Researcher: The target is the ubiquitin-like protease family profile domain-containing protein from Triticum, and the sequence may be one domain of it.
Target sequence: MPVKFSVRLQQMIWNTKEITARFNKSNHLDRKDMIMFPILENIEPEKPVSGNHYWVFNLNIRDKRFEVLDSWRTLDNLVLDKNARLIAATVRSLWEHHYHHSCVVLDKYPLVNIDVPRQNKE
Starting nanobody, numbered straight along the chain: QVQLQESGGGLVQPGGSLRLSCAASGSSIKFSNVGWYRQAPGKQREPVAISLLSYFEDYAEPVKGRFTISRDNAQNKVYLQMNSLKPEDTAVYYCWLLDLATGKDSWGQGTQVTVSS

Modelled complex:
């Protein structure tokens, strides 16, 4: 099997596992101001190691929004937008399961782009 | 404890179809990521189809347009519809579930699919 086409599936699986591991019975994430989730994504599938890119999905409880921080892309990029919406759905599902009793409710949090210092895109 | 039981495998001629089923117990697929993996002899297990919280479905390139993953949340079952089967689809197919409440993934024991004339 060519490694490059399976990398996206494996990375999305890995990302959801890592996000899930951040939720446990005792860490009370609903009492934080924000929670940052690093997301690994290969944005050059022909280059399975050098095409890897980290960006940040941030749950901002203080400002009541989901934030995308990517030094290469904005949410105009359809792949980033789709992946960010999947991560938001994952976080909302975990929140419903772990913090359904909390006054912090995520269902109306918008997904927004945060300006960050940019790397030159090749 | 999560248990996954696959069914629906078998011997089929090229161009044929099979529908795999995975019955889950001990976890709700509604709050889970689910998928199908396969392993051919002498090869590493690879993802075939993934369904992430019913928001995202993706497929390995060799099966796009031929295979469809689906869920029945009420019956707690996951399906893989496999059409236009080819000899290279011959493998043991495994159901996979990541329970988002616990962070633990689970695997079925696998069901053999053999595509041969």
């Amino acid at each position: 099997m060519p490694v490059k086409f399976s990398v996206r599936l494996q990375q999305m699986i890995w990302n959801t596992k890592e996000i899930t591991a951040r939720f446990n019975k005792s860490n009370h994430l609903d009492r934080k101001d924000m929670i940052m989730f690093p997301i690994l994504e290969n944005i050059e599938p022909e280059k399975p190691v050098s095409g890897n890119h980290y960006w940040v999905f941030n749950l901002n409880i203080r400002d009541k929004r989901f934030e995308v921080l990517d030094s290469w892309r904005t949410l105009d990029n359809l792949v980033l937008d789709k992946n960010a919406r999947l991560i938001a759905a994952t976080v909302r599902s975990l929140w419903e399961h772990h913090y359904h009793h909390s006054c912090v409710v995520l269902d109306k949090y918008p997904l927004v782009n945060i300006d960050v210092p940019r790397q030159n895109k090749e | 404890q999560v248990q996954l039981q696959e069914s629906g495998g078998g011997l089929v001629q090229p161009g044929g179809s099979l529908r795999l089923s995975c019955a889950a117990s001990g976890s709700s697929i509604k709050f889970s990521n689910v998928g199908w993996y396969r392993q051919a002899p002498g090869k590493q297990r690879e993802p075939v189809a993934i369904s992430l919280l019913s928001y995202f479905e993706d497929y390995a390139e060799p099966v796009k347009g031929r295979f469809t993953i689906s869920r029945d949340n009420a019956q707690n079952k996951v399906y893989l519809q496999m059409n236009s089967l080819k000899p290279e689809d011959t493998a043991v197919y495994y159901c996979w579930l990541l329970d988002l409440a616990t962070g633990k993934d689970s695997w079925g024991q696998g069901t053999q699919v053999t595509v041969s004339s």
Every shift in binding discussed here is a computed prediction, as are the structures; none of it is measured.

Researcher: The first variant is F31R, in CDR1. F31 sits near the target's S93 and E96 without packing firmly on either. In what direction, if any, would F31R move predicted binding?

Modeller: No clear direction; predicted binding stays about where it was, so the starting design remains the working design. R31 only comes near the target's H97. Neither side chain is firmly engaged, which may be why the swap matters little.

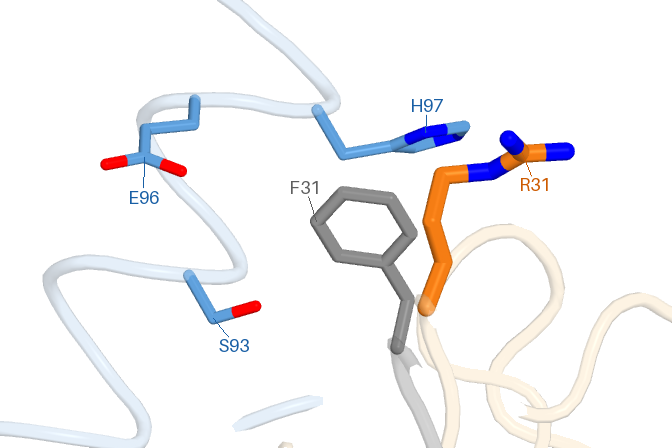
Close-up of F31R, with the old side chain in gray, the new one in orange and the target's S93, E96 and H97 in blue. Each close-up shows one of several predicted models, with close polar atoms joined by dashes; a bond that most other predictions lack is treated as absent in the text.

Researcher: Next is D58E, in CDR2, made on the starting design. D58 packs on the target's L9. Does the replacement compromise predicted binding relative to the working design?

Modeller: No, it's a large predicted improvement, and E58 is carried forward. E58 packs on the target's F5 and forms salt bridges with its R8 and K82. The charge is unchanged, so the likely benefit is the longer side chain's reach toward those basic residues. The whole pose also shifts, so other contacts may contribute.

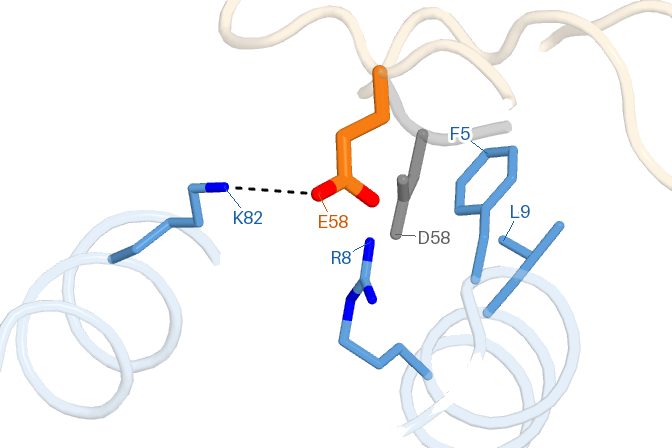
Close-up of D58E beside the target's F5, R8, L9 and K82.

Researcher: Now three CDR3 replacements together: A101I, T102S and G103N. A101 packs on the target's H97, T102 lies near T20, and G103 lies near K17 and T20. Is this variant likely to hurt the predicted interaction?

Modeller: Yes, it likely hurts it, so the working design stands. I101 still packs on H97, and S102 has no steady contact. N103 gains a side-chain hydrogen bond to the backbone of K17 and packs on K17 and T20. Elsewhere, E58 loses its salt bridge with R8. With gains and losses mixed, the contacts don't settle the cause, and no single replacement can be blamed.

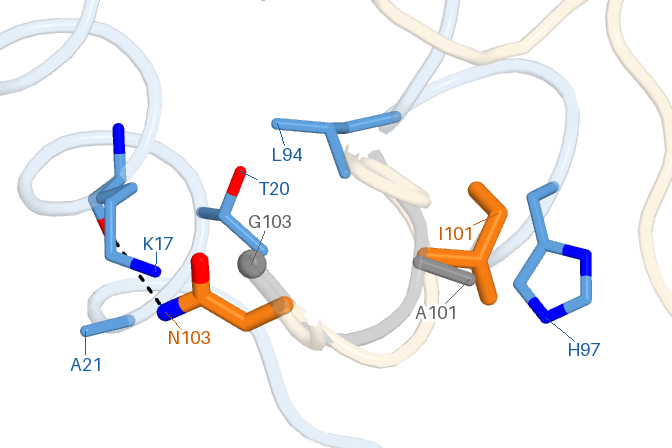
Close-up of A101I and G103N near the target's K17, T20, A21, L94 and H97.

Researcher: L98H is a single CDR3 replacement. L98 packs on the target's I13, T16 and K17. How does L98H change predicted binding?

Modeller: It erodes it badly, by prediction, and L98 stays. H98 merely comes near K17 and T20, while the pose shifts and the binder's P47 loses its packing on L9. Histidine is more polar than leucine, so it probably makes a poor substitute for a greasy side chain against I13.

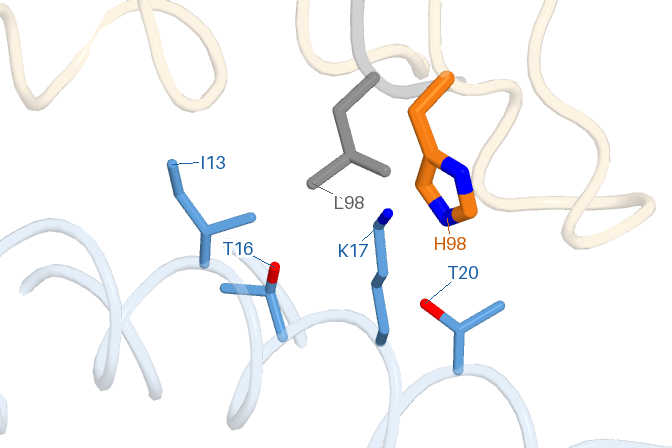
Close-up of L98H with the target's I13, T16, K17 and T20.

Researcher: The next variant combines E58L, L100V and G103S. E58 packs on F5 and bridges to R8 and K82. L100 packs on T90 and L94, and its backbone hydrogen-bonds to T20. G103 is near K17 and T20. Which way does predicted binding move?

Modeller: Sharply downward, so all three old residues stay. L58 packs on F5 and L9, V100 packs on T16 and L94 and keeps the backbone bond to T20, and S103 sits much as glycine did. Uncharged leucine can't form the salt bridges, a plausible part of the loss, but the replacements aren't separated here.

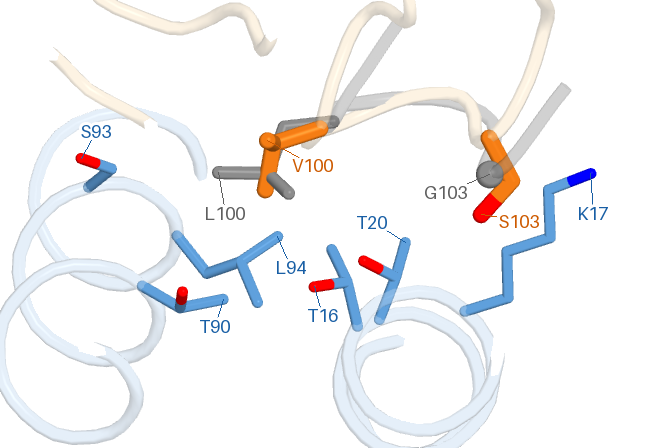
Close-up of L100V and G103S near the target's T16, K17, T20, T90, S93 and L94.

Researcher: Y55G is a lone replacement in CDR2, where Y55 packs on the target's A89. Does it compromise predicted binding relative to the working design?

Modeller: Yes, it compromises it severely in the prediction, and Y55 is kept. G55 has no steady contact with the target. The pose shifts too, and L53 no longer packs on T90. Glycine has no side chain to replace the tyrosine ring, which probably explains much of the drop.

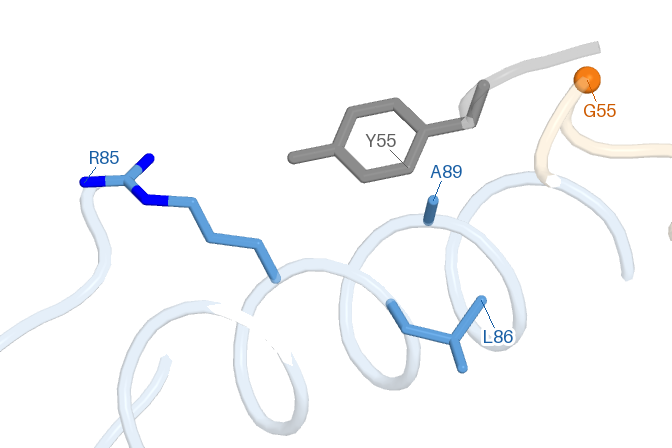
Close-up of Y55G facing the target's R85, L86 and A89.

Researcher: Consider Y59K, L100F and A101L together. Y59 is near the target's F5, L100 packs on T90 and L94 with its backbone bonded to T20, and A101 packs on H97. Is the interaction likely to suffer?

Modeller: Yes, the predicted harm is large, and the working design is unchanged. K59 stays near F5, F100 still packs on T90 and L94, and L101 still packs on H97. What goes missing is the backbone hydrogen bond from position 100 to T20. That may matter, though the shared change leaves the blame open.

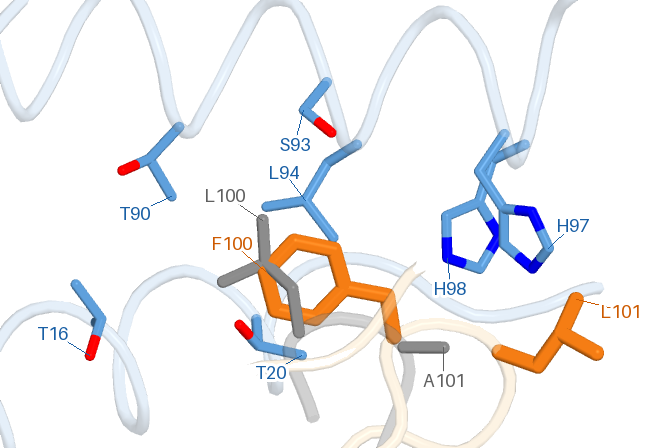
Close-up of L100F and A101L among the target's T16, T20, T90, S93, L94, H97 and H98.

Researcher: Another combination is Y55G, F56L and G103Q. Y55 packs on A89, F56 packs on K82, and G103 lies near K17 and T20. Briefly, what happens to predicted binding?

Modeller: It erodes heavily, and none of the three is adopted. The model can't place this variant reliably, so its new contacts can't be read. Y55G alone already has a severe predicted cost, so losing that ring may account for much of this; the shares of F56L and G103Q are unknown.

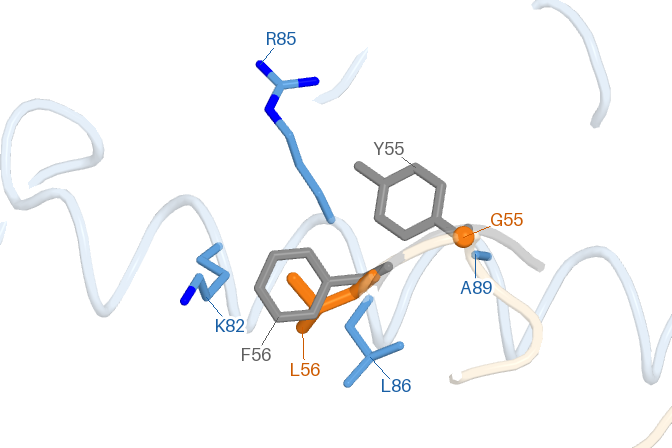
Close-up of Y55G and F56L, with the variant laid onto the earlier design's pose, near the target's K82, R85, L86 and A89.

Researcher: Take L52A, F56Y and L100G. L52 packs on M12 and L86, F56 packs on K82, and L100 packs on T90 and L94 with its backbone bonded to T20. Would predicted binding go up, down or nowhere?

Modeller: Down, by a large margin, so the working design holds. A52 is only near M12, while Y56 packs on M12, K82 and L86. G100 makes a backbone hydrogen bond to H98 instead of T20, and the pose shifts. Removing greasy bulk at 52 and 100 is a likely cause, but the two aren't separated.

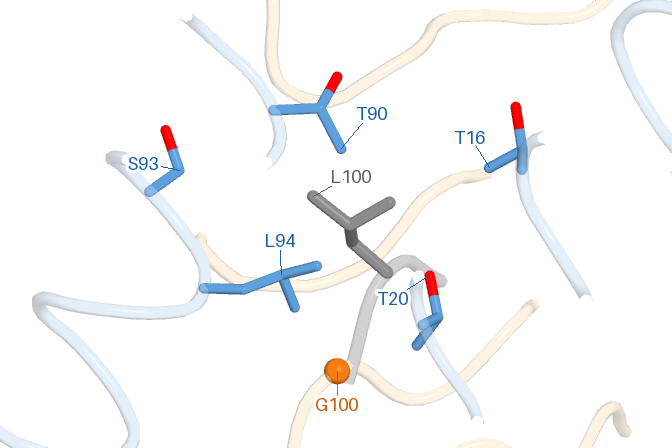
Close-up of L100G near the target's T16, T20, T90, S93 and L94.

Researcher: E57I changes a CDR2 residue that has no steady contact with the target. Does it compromise predicted binding?

Modeller: No, it roughly matches the working design, which keeps E57. I57 has no steady contact either, so the swap probably has little to act on. L53 does lose its packing on T90, without a clear predicted cost.

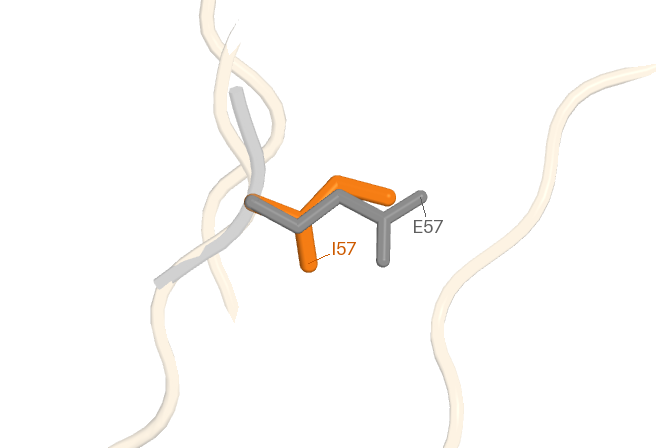
Close-up of E57I, with no target residue close enough to be drawn.

Researcher: Next come I50V, Y59F and L98I. I50 packs on F5 and L9, Y59 is near F5, and L98 packs on I13, T16 and K17. Is this set likely to hurt the interaction?

Modeller: Yes, predicted binding is worse, and the old residues stay. V50 keeps its packing on F5 and L9, F59 has no steady contact, and I98 packs only on K17. Isoleucine is as greasy as leucine but shaped differently, so a poorer fit at 98 may contribute. The joint change can't confirm that.

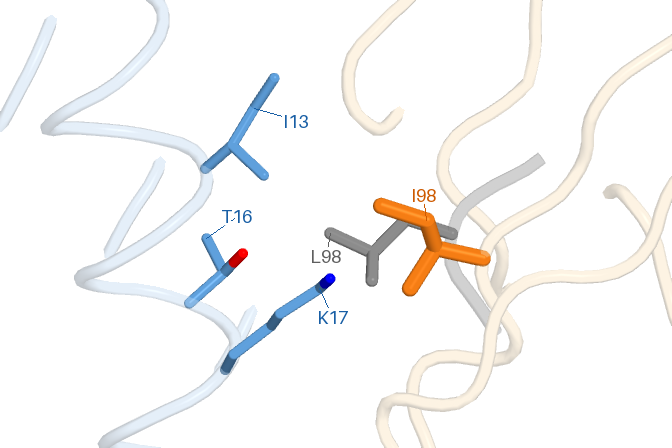
Close-up of L98I with the target's I13, T16 and K17.

Researcher: This variant joins L53V in CDR2 to A101I and G103N in CDR3. L53 packs on T90 and S93, A101 packs on H97, and G103 is near K17 and T20. In brief, how does predicted binding change?

Modeller: It gets a plain boost, and all three join E58 in the working design. V53 packs on T90 and I101 on H97. N103 again packs on K17 and T20, with its side chain bonded to the K17 backbone. The binder's K30 also gains a salt bridge with E96, an attraction of opposite charges that may help. A101I and G103N fare worse alongside T102S, so the credit belongs to the combination.

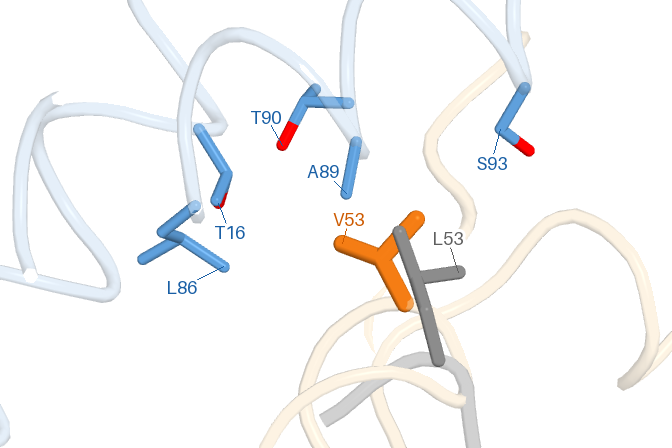
Close-up of L53V near the target's T16, L86, A89, T90 and S93.

Researcher: On that design, W96V replaces a CDR3 tryptophan that packs on the target's I13. Which direction does predicted binding take?

Modeller: Steeply downward, so W96 stays. V96 has no steady contact with the target, and E58 loses its salt bridge with K82. Valine is much smaller than tryptophan and probably can't cover I13.

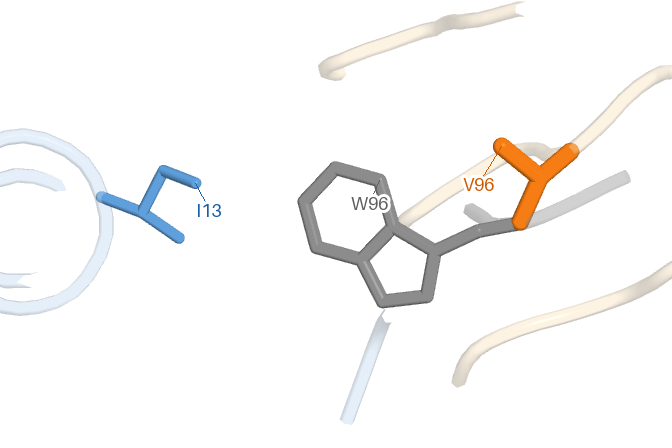
Close-up of W96V beside the target's I13.

Researcher: Now F31Y, Y55G and F56I together. F31 now packs on S93, E96 and H97, Y55 on R85 and A89, and F56 on M12, K82, R85 and L86. Does the variant compromise predicted binding?

Modeller: Yes, severely, and the working design is unchanged. Y31 packs on E96 and hydrogen-bonds to it, G55 has no steady contact, and I56 packs only on K82 and L86. The lost ring at 55 is again a likely contributor, though F31Y and F56I can't be cleared or blamed.

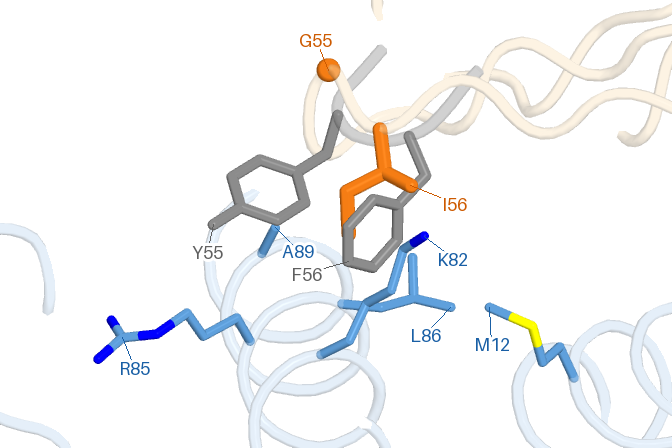
Close-up of Y55G and F56I near the target's M12, K82, R85, L86 and A89.

Researcher: L52A also comes up by itself. L52 packs on the target's M12 and L86. Is the replacement likely to hurt the interaction?

Modeller: Yes, predicted binding is worse, though not drastically, and L52 is retained. A52 only comes near L86. Alanine's small side chain probably leaves that greasy surface poorly covered.

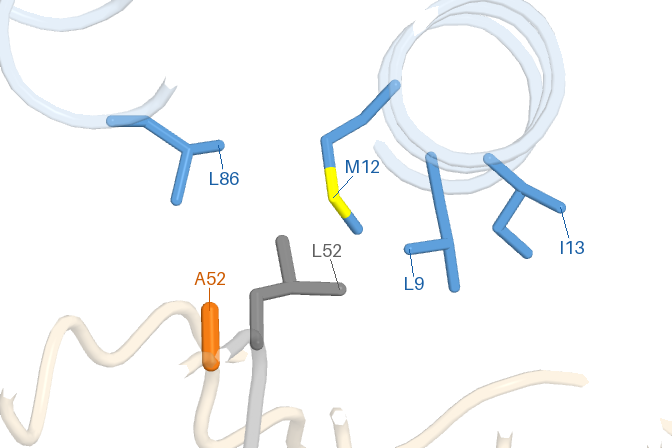
Close-up of L52A with the target's L9, M12, I13 and L86.

Researcher: And V53L, which restores the starting residue while I101 and N103 remain? V53 packs on T90. What does that do to predicted binding?

Modeller: It erodes it strongly, so V53 stays. L53 packs on both A89 and T90, so its own contacts don't explain the drop. Losses elsewhere might: P47 comes off L9, and E58 loses its salt bridge with K82. The larger side chain may disturb its surroundings.

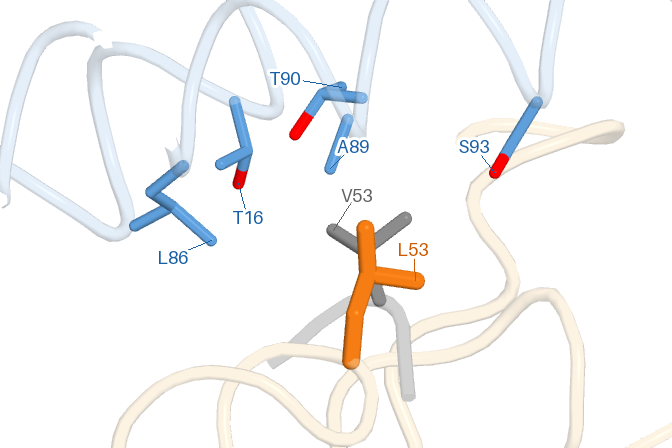
Close-up of V53L near the target's T16, L86, A89, T90 and S93.

Researcher: Which design stands at the end?

Modeller: The one carrying D58E, L53V, A101I and G103N, predicted to bind far better than the starting nanobody.
Final sequence: QVQLQESGGGLVQPGGSLRLSCAASGSSIKFSNVGWYRQAPGKQREPVAISLVSYFEEYAEPVKGRFTISRDNAQNKVYLQMNSLKPEDTAVYYCWLLDLITNKDSWGQGTQVTVSS

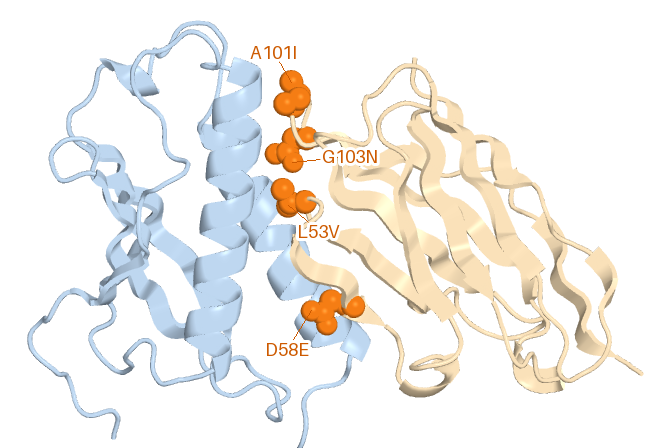
The whole final complex, with the target in pale blue, the binder in pale orange and the side chains that differ from the start as orange spheres.

Researcher: So what does this target want from a binder?

Modeller: The predictions favor greasy and aromatic side chains over its helical surface, with charges placed to meet its own. W96 covers I13, Y55 packs on R85 and A89, and L52 covers M12 and L86. Shrinking any of these alone carries a predicted cost. L98 also looks best left as leucine: histidine is clearly disfavored, and isoleucine is doubtful because it appears only in a group.

Position 58 favors a long acidic side chain. Glutamate is predicted to far outdo aspartate, and its salt bridge with K82 persists in the final design. Leucine there fails only in company, so its own cost is unproven.

At 53, valine is strongly favored over leucine when I101 and N103 are present. Those two are less certain: they sit in the best design but also in a poorer variant with T102S, so they're best treated as partners of V53.

Researcher: And what should a designer avoid?

Modeller: Above all, glycine at 55, which accompanies a severe predicted loss every time it appears. Changes at 56 and 100 also look risky, but they're only seen in groups. E57 seems tolerant, at least of isoleucine, and F31 tolerated arginine in the starting design, before it packed on S93, E96 and H97.